# Editing a minibinder against a Bacillaceae oxidoreductase

We began with a helical minibinder of 76 residues, modelled with its first and fourth helices resting on a pyridine nucleotide-disulfide oxidoreductase from Bacillaceae. Every structure and outcome here was computed, and none was confirmed by experiment.

The target, possibly one domain of the full protein: MIDTVIIGGGPAGLSAALVLGRGKRSVTLFDDANPRNQVTQHSHGYLTQDGVTPTQFRQKALADLRNYPSIKWEQQQVKAIEKRGDGTFKVKTEKTELVARKILLATGLKDVLPDVPDIHDYYGTSLFPCPFCDGWELKDQPLVVISENDHASMFTTLITNWSRDLVLATNGKSVLSTEQKEAFAARNIQVIEEKIQALKGKDGQLHQVQFTNGLVLERSAGFVTCTLKQASLLANRLGCKENENGGYETDGFGQTTVSGVYATGDMTMNQAPQLILAAADGSMVAASIVKALAFEDFETNVAVH

The starting design: GMSIWDMAKEVNRLVQKGQLREAAELLEQMAREHPSYREALEEMAAYVRERLDAGTAKERNAIFMTLKYRFHRLLI

Computed backbone of the complex, before any changes:
């Protein structure tokens, strides 16, 4: 029986494993190591890890975990989790079946891109979701901002910090007030509400944005508002309830509405989806799990008189 | 008896449901029942009372996250 099984090998899951291992708890972390969820070549803004690839980050984290012999990392996809009558959990992969006292879900989110032709060819190379992550590299370039929702004005305004040569493309949506459009026009930021007909470039490097009204603009990169959805159905299948933000509800100590099942990182949707914030949350939830296990153990180890 | 852990979880649930006055009242009760934590819990109650008009999910989430970090500091 394992004290905790962690599903998800991102920053939250890895950070939680470290804390649990230092807490003398047995841990098996299952990670499919699927690069599909990571399109960015380099990550920025995580102190000491600035500019690392997702693969480099994972390798450095695994080296840290190897100092703690109760931690096992397994590159396998979890297929099913079943809560047993005694409150433990049966965890199944294709190759492995384990019983765990606690489950920690760290399964993250998936980016859902706007419906723009060929956008996937550029996303992660010259089109990015976050100016804090990639704005430095794109500073003062001719950028397109692709944003279809009512936060488009705030997002574009924020991006002016890195480049003032901006075009806001709302891809067929009317999401700005007259006042907002006038403010952008006064700053030479064109707002285009026509649908994007095509993105043109080479090897993931954007060169042009073409619109259905025949307008063609030369843009070298840009930022895109994405919709975020759960990357895994495991929490849903366990019966975990969602919060108002579309994440999974927790009790403030990481436990979901299902006793013994914890959630951490981006899947809670309580904070910005940044690597350092996910790692911090993983550490906090792991400390709560160690405390829960210690209190359970103390209650079962009553001295006999 | 409800443990301070159980009371903290209930505060967090009340905040998530938008029952902010009830959350503040429970924090004040916790302060009375747990003198070692009185000052911290009274500060948390005052923080919530200053925000009773939080009507959006985003505003309630901000309160929830603040209490989450304060409870973690206090109880872990």
């Amino acid at each position: 029986m394992i004290d905790t099984v962690i599903i998800g090998g991102g920053p939250a899951g890895l950070s939680a494993a470290l804390v649990l291992g230092r807490g003398k708890r047995s841990v098996t972390l299952f990670d499919d190591a699927n690069p599909r969820n990571q399109v960015t070549q380099h990550s920025h803004g995580y102190l000491t890890q600035d500019g690392v690839t997702p693969t480099q980050f994972r390798q450095k984290a695994l080296a840290d975990l190897r100092n703690y012999p109760s931690i096992k990392w397994e590159q396998q996809q979890v297929k099913a989790i079943e809560k047993r009558g005694d409150g433990t959990f049966k965890v199944k992969t294709e190759k492995t079946e384990l019983v765990a006292r606690k489950i920690l879900l760290a399964t993250g989110l998936k980016d859902v891109l706007p419906d723009v032709p060929d956008i996937h060819d550029y996303y992660g190379t010259s089109l990015f979701p976050c100016p804090f992550c990639d704005g430095w590299e794109l500073k003062d370039q001719p950028l397109v901002v692709i944003s279809e929702n009512d936060h488009a004005s705030m997002f574009t305004t924020l991006i002016t910090n890195w480049s003032r040569d901006l075009v806001l493309a709302t891809n067929g949506k009317s999401v700005l007030s007259t006042e907002q459009k006038e403010a952008f026009a006064a700053r030479n930021i064109q707002v285009i509400e026509e649908k994007i007909q095509a993105l043109k470039g080479k090897d993931g490097q954007l060169h042009q944005v073409q619109f259905t009204n025949g307008l063609v603009l030369e843009r070298s990169a840009g930022f895109v508002t994405c919709t975020l959805k759960q990357a895994s159905l495991l929490a849903n299948r366990l019966g975990c309830k969602e919060n108002e933000n579309g994440g999974y509800e927790t009790d403030g100590f990481g436990q979901t509405t299902v006793s013994g099942v914890y959630a951490t990182g981006d899947m809670t949707m309580n904070q910005a989806p940044q690597l350092i914030l996910a790692a911090a949350d993983g550490s906090m939830v792991a400390a709560s799990i160690v405390k829960a296990l210690a209190f359970e153990d103390f209650e079962t180890n009553v001295a006999v008189h | 008896g409800m443990s301070i852990w159980d009371m903290a979880k209930e505060v967090n649930r009340l905040v998530q449901k938008g029952q902010l006055r009830e959350a503040a009242e429970l924090l004040e009760q916790m302060a009375r029942e747990h003198p070692s934590y009185r000052e911290a819990l009274e500060e948390m109650a005052a923080y919530v009372r200053e925000r009773l008009d939080a009507g959006t999910a985003k505003e309630r989430n901000a309160i929830f996250m603040t209490l989450k970090y304060r409870f973690h500091r206090l109880l872990i």

Helix 1 of the binder lay along a target loop, with W5, A8 and K9 against the target's F253, and K9 and N12 engaging its D251. Helix 4 ran from the target's E244, past its N270 and Q271, to a helical surface bearing D281, M284, S288 and K291. Each candidate made one edit to the binder and was compared with the best design so far.

## Candidate 1: K17Y

With K17Y, the predicted affinity for the target fell sharply. K17, on helix 1, had made no lasting contact with the target, yet with tyrosine there the binder could not be placed reliably. The contacts offered no explanation, and we kept the starting design.

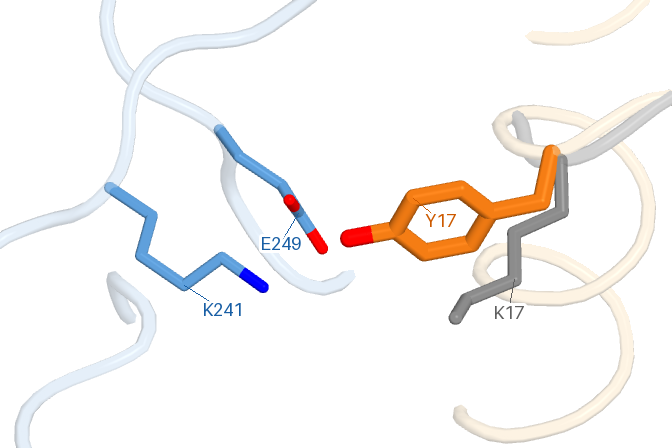
K17Y laid onto the earlier pose near the target's K241 and E249, with the old side chain gray, the new one orange and target residues blue. The close-ups each come from a single predicted structure, whose polar contacts are dashed; some don't hold up in repeat predictions, and the text doesn't count them.

## Candidate 2: N61D

Next came N61D, and the modelled grip loosened greatly. N61, on helix 4, had hydrogen-bonded to the target's N245 and to both the side chain and backbone of its N270. Aspartate has nearly the same shape, but it is charged and cannot donate a hydrogen bond, which may be why no dependable pose emerged. We kept the asparagine.

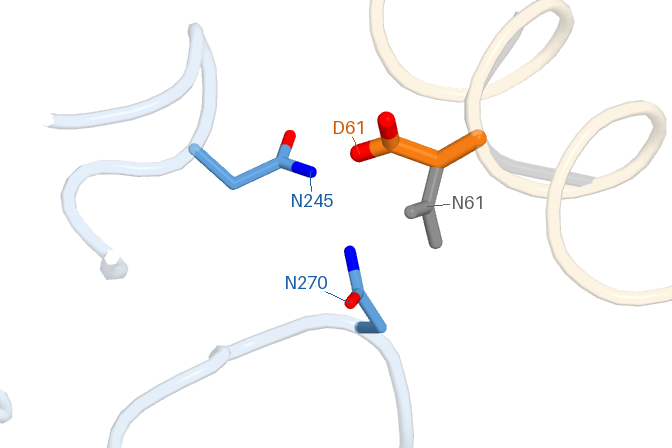
N61D laid onto the earlier pose, with the target's N245 and N270.

## Candidate 3: K68A

With K68A, predicted binding weakened drastically. This helix 4 lysine had formed a salt bridge with the target's D281 and rested against its G252 and M284. Alanine offers neither the charge nor the reach, and losing them plausibly left the binder's position so uncertain. The edit was dropped.

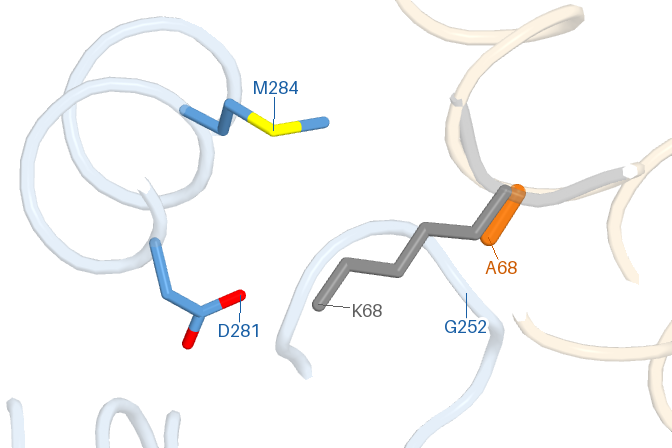
K68A laid onto the earlier pose, with the target's G252, D281 and M284.

## Candidate 4: F71Y

F71Y was expected to weaken the complex severely. F71, on helix 4, had leaned on the target's F253, and the tyrosine version found no convincing placement. The only addition was a hydroxyl, which can be costly to bury among nonpolar groups without a partner. That may have been the trouble, and phenylalanine stayed.

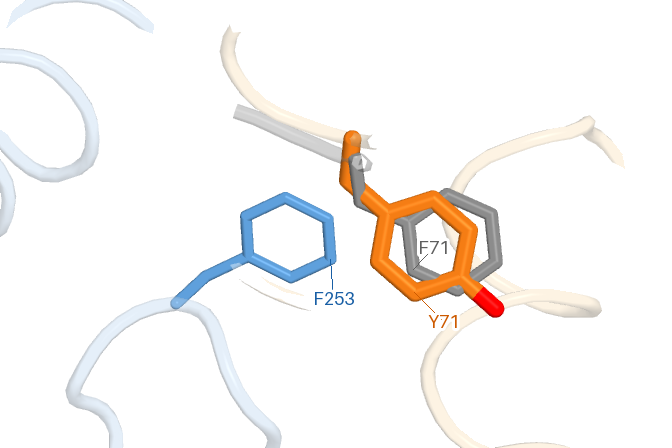
F71Y laid onto the earlier pose, with the target's F253.

## Candidate 5: N12D

Once N12D was introduced, the computed interaction became far weaker. N12, on helix 1, had lain against the target's D251 and hydrogen-bonded to its backbone. The edit put one carboxylate beside another, so repulsion was a likely reason that the binder no longer docked with any certainty. We set it aside.

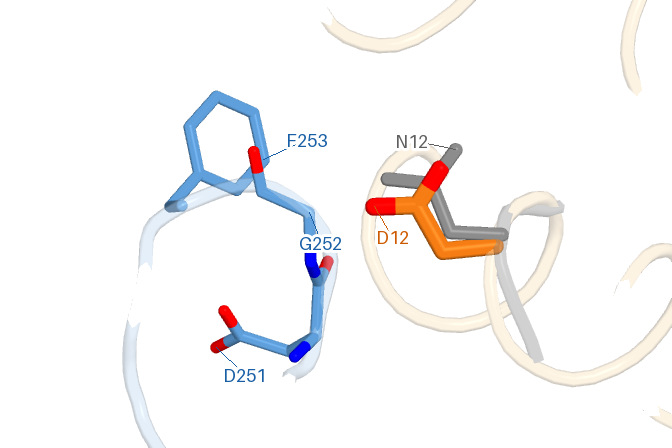
N12D laid onto the earlier pose, with the target's D251, G252 and F253.

## Candidate 6: N61Y

With N61Y in place, the binder was predicted to bind much worse. No trustworthy pose replaced the one in which N61 bonded to the target's N245 and N270. Both a charged look-alike and a large ring had now fared badly here, suggesting a need for a compact, neutral amide. The starting design remained the best so far.

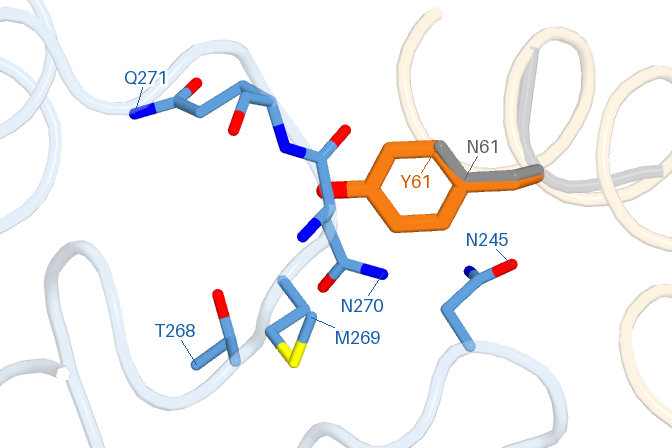
N61Y laid onto the earlier pose, with the target's N245, T268, M269, N270 and Q271.

## Candidate 7: F64Y

With F64Y, the predicted affinity dropped steeply. F64, on helix 4, had sat against the target's G252 and N270, and the variant had no well-defined binding position. Glycine lets a ring come very close to the backbone, so there may have been little room for an extra hydroxyl. We retained F64.

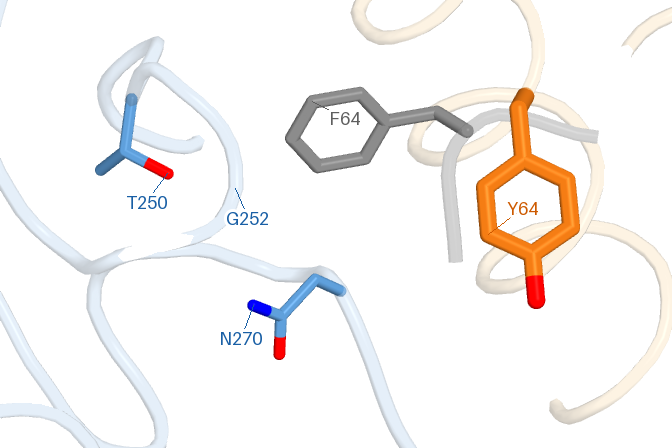
F64Y, with the target's T250, G252 and N270.

## Candidate 8: K68E

We then altered the binder by K68E, and its modelled hold slackened greatly. Where lysine had paired with the target's D281, glutamate would bring a like charge, and the pose again became unreliable. Taken with the alanine result, this suggested that the site wanted a long, positive side chain. The lysine stayed.

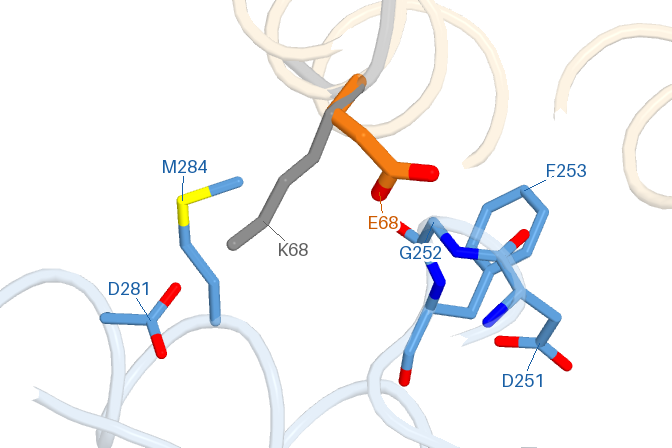
K68E laid onto the earlier pose, with the target's D251, G252, F253, D281 and M284.

## Candidate 9: A57W

With A57W, predicted binding improved. Alanine, early in helix 4, had reached only the target's E244, whereas tryptophan spread across N243, E244 and N245. A broad, flat ring can cover the backbone and side chains of even a polar loop, and that coverage probably accounted for the gain. Although the binder's F64 lost touch with the target's N270, this became the best design so far.

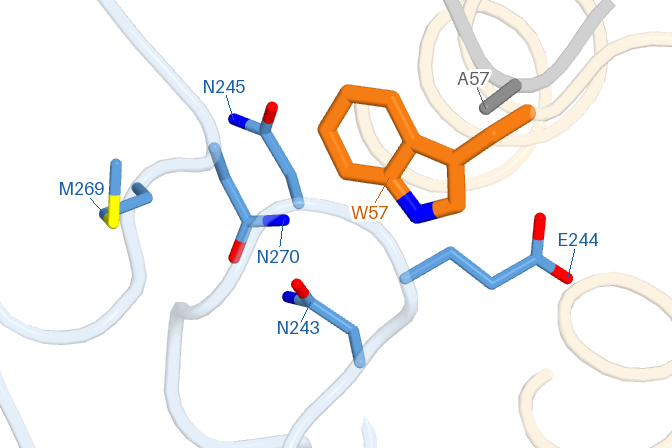
A57W, with the target's N243, E244, N245, M269 and N270.

## Candidate 10: I76F

I76F was expected to strengthen the complex. In the design carrying W57, the binder's last residue already touched the target's F253, A287, S288 and K291, and phenylalanine kept those same neighbours. Next door, the binder's L75 gave up a backbone hydrogen bond to the target's K291 and came to rest on F253. The larger ring may have filled the space better, and we carried it forward with W57.

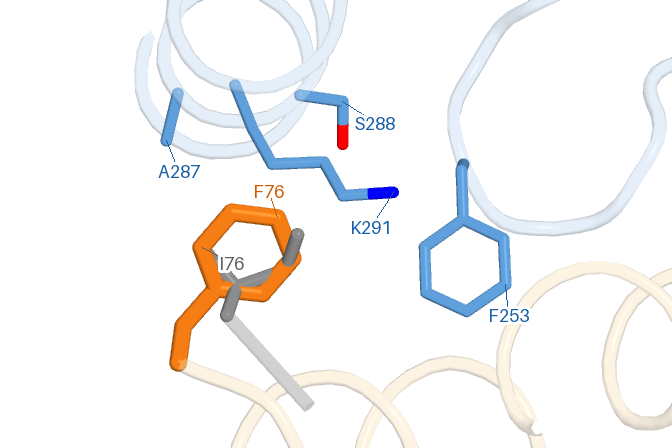
I76F, with the target's F253, A287, S288 and K291.

## Candidate 11: W57L

Once W57L was introduced, the modelled interaction weakened dramatically. Leucine still met the target's E244 and N245 but no longer reached N243. That seemed a small change for so large a fall, though it fitted the idea that this loop favored a wide, flat surface over a merely hydrophobic one. We kept the tryptophan.

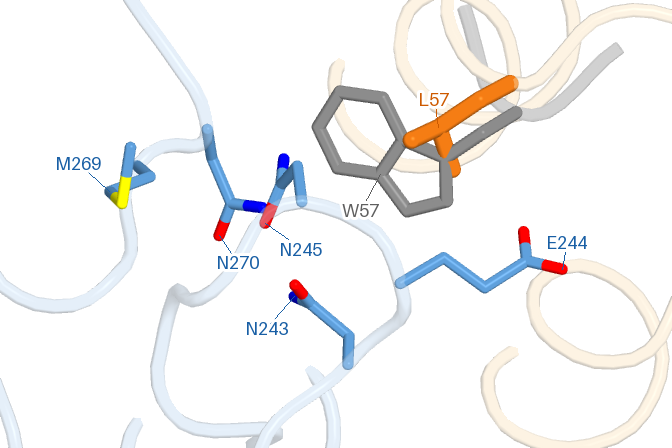
W57L, with the target's N243, E244, N245, M269 and N270.

## Candidate 12: N12F

With N12F in place, the binder was predicted to bind better. The hydrogen bond to the backbone of the target's D251 disappeared, but the ring lay along D251, G252 and F253, while the binder's K68 lost contact with G252. So that hydrogen bond was dispensable, and the earlier trouble with aspartate more likely came from its charge. F12 joined W57 and F76 in the best design so far.

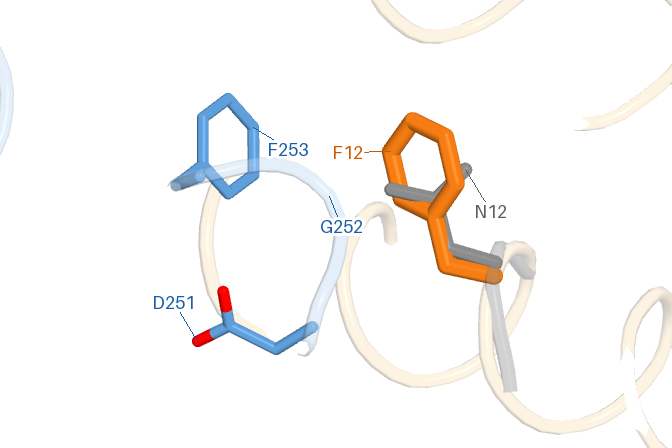
N12F, with the target's D251, G252 and F253.

## Candidate 13: A8D

With A8D, the computed affinity plunged. The small methyl group of A8, on helix 1, had been tucked against the target's F253, and the variant could not be positioned convincingly. Aspartate would press a larger, charged group onto that ring, near the acidic D251, which probably made it a poor fit. Alanine stayed.

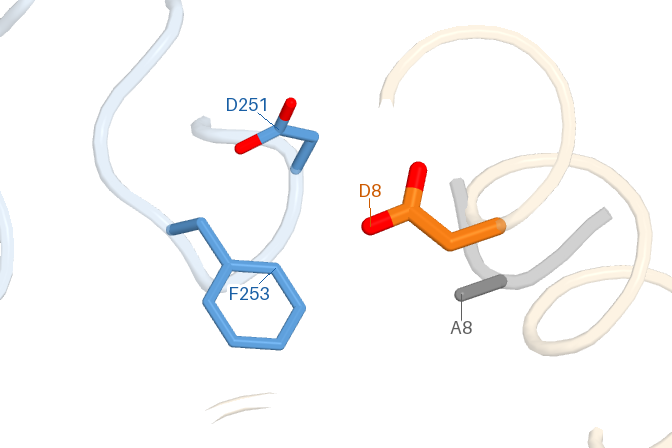
A8D, with the target's D251 and F253.

## Candidate 14: K17Y

We returned to K17Y, now alongside F12, W57 and F76, and the predicted grip stayed about as it was. Lysine had no persistent partner, while tyrosine formed hydrogen bonds to the target's K241 and E249. Exposed hydrogen bonds compete with water, which may be why these brought no clear gain. The edit was not adopted, but notice how much milder it was than in the starting design, perhaps because the rest of the interface now held the pose.

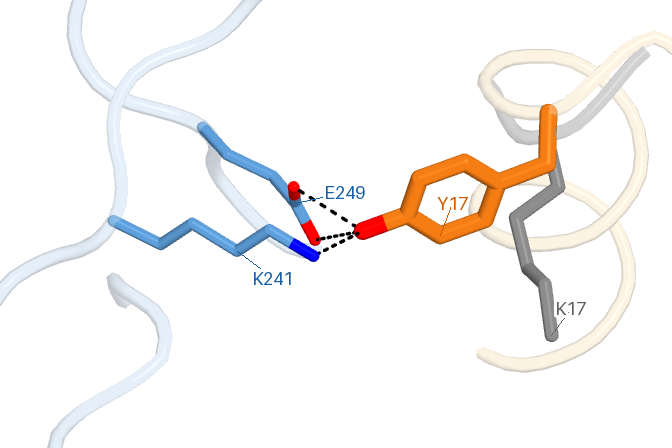
K17Y, with the target's K241 and E249.

## Candidate 15: E25D

With E25D, predicted binding held roughly steady. This position lay on helix 2, and neither glutamate nor aspartate made a sustained contact with the target. Shortening a side chain away from the interface, with its charge intact, presumably changed little. We kept E25.

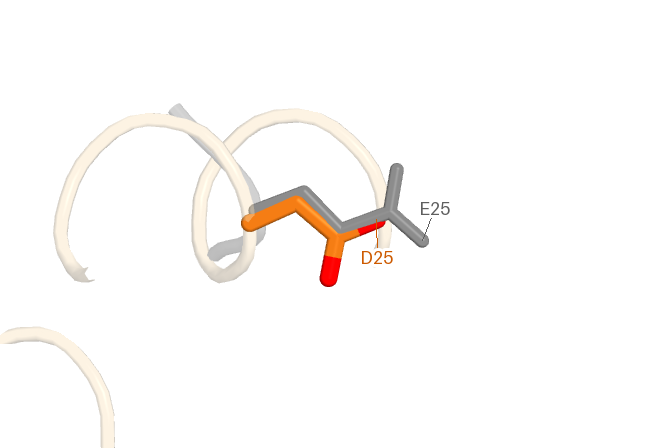
E25D, with no target residue close enough to be drawn.

## Candidate 16: W5F

W5F was expected to weaken the complex. On helix 1, tryptophan had rested against the target's F253 and K291, and phenylalanine touched the same residues. The partners alone did not explain the loss, but the smaller ring probably covered them less fully. W5 remained.

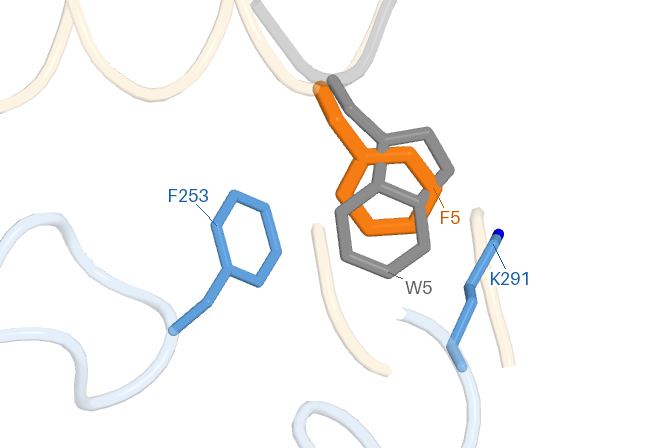
W5F, with the target's F253 and K291.

## Candidate 17: F71Y

Once F71Y was introduced into the design carrying F12, W57 and F76, the modelled interaction weakened. This time the pose survived and tyrosine still met the target's F253, so the loss was smaller than in the starting design. Both results were consistent with a hydroxyl being unwelcome in this nonpolar cluster, and we kept F71.

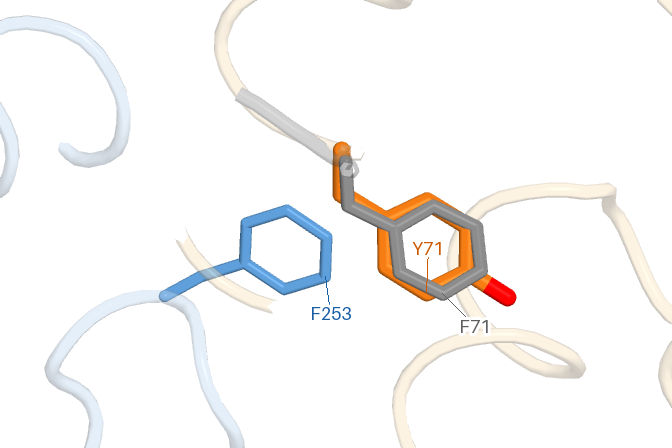
F71Y, with the target's F253.

## The final design: N12F, A57W and I76F

The best design overall combined N12F, A57W and I76F. It had a confidently modelled interface and was predicted to bind far better than the start.

Its sequence: GMSIWDMAKEVFRLVQKGQLREAAELLEQMAREHPSYREALEEMAAYVRERLDAGTWKERNAIFMTLKYRFHRLLF

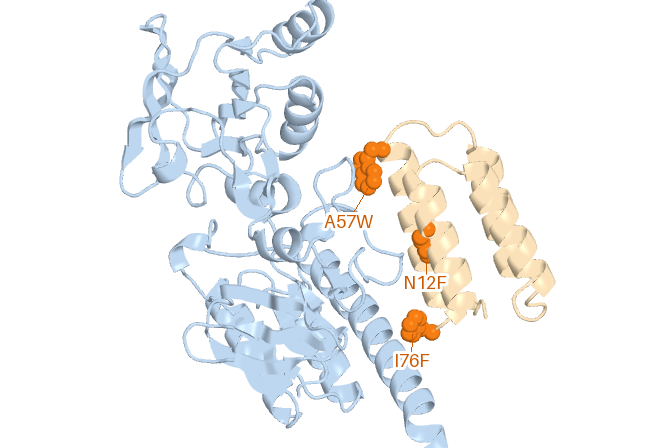
The whole final complex, with the target pale blue, the binder pale orange and the side chains that differ from the start shown as orange spheres.

## What this target wants from a binder

The predictions favored, above all, a nonpolar cradle around the target's F253. On the binder, that meant a large ring at W5, a small side chain at A8 and phenylalanines at 12 and 71, with L75 alongside. They also favored aromatic cover at both ends of helix 4, with W57 over the target's N243 to N245 loop and F76 against its A287, S288 and K291. Between those ends, F64 suited the close approach to the target's G252.

Among polar contacts, the predictions favored a neutral amide at binder position 61 for the target's N270 and a positive side chain at 68 for its D281. The binder's K9 and R60 also formed salt bridges, with the target's D251 and E244, but were never varied.

The changes to avoid, on this evidence, were acidic residues at binder positions 8, 12, 61 and 68, tyrosine at 61, 64 and 71, and smaller side chains at 5, 57 and 68. Extra hydrogen bonds at the rim brought no clear benefit. Every predicted gain came from giving a residue that already touched the target a larger, aromatic side chain while leaving N61 and K68 in place.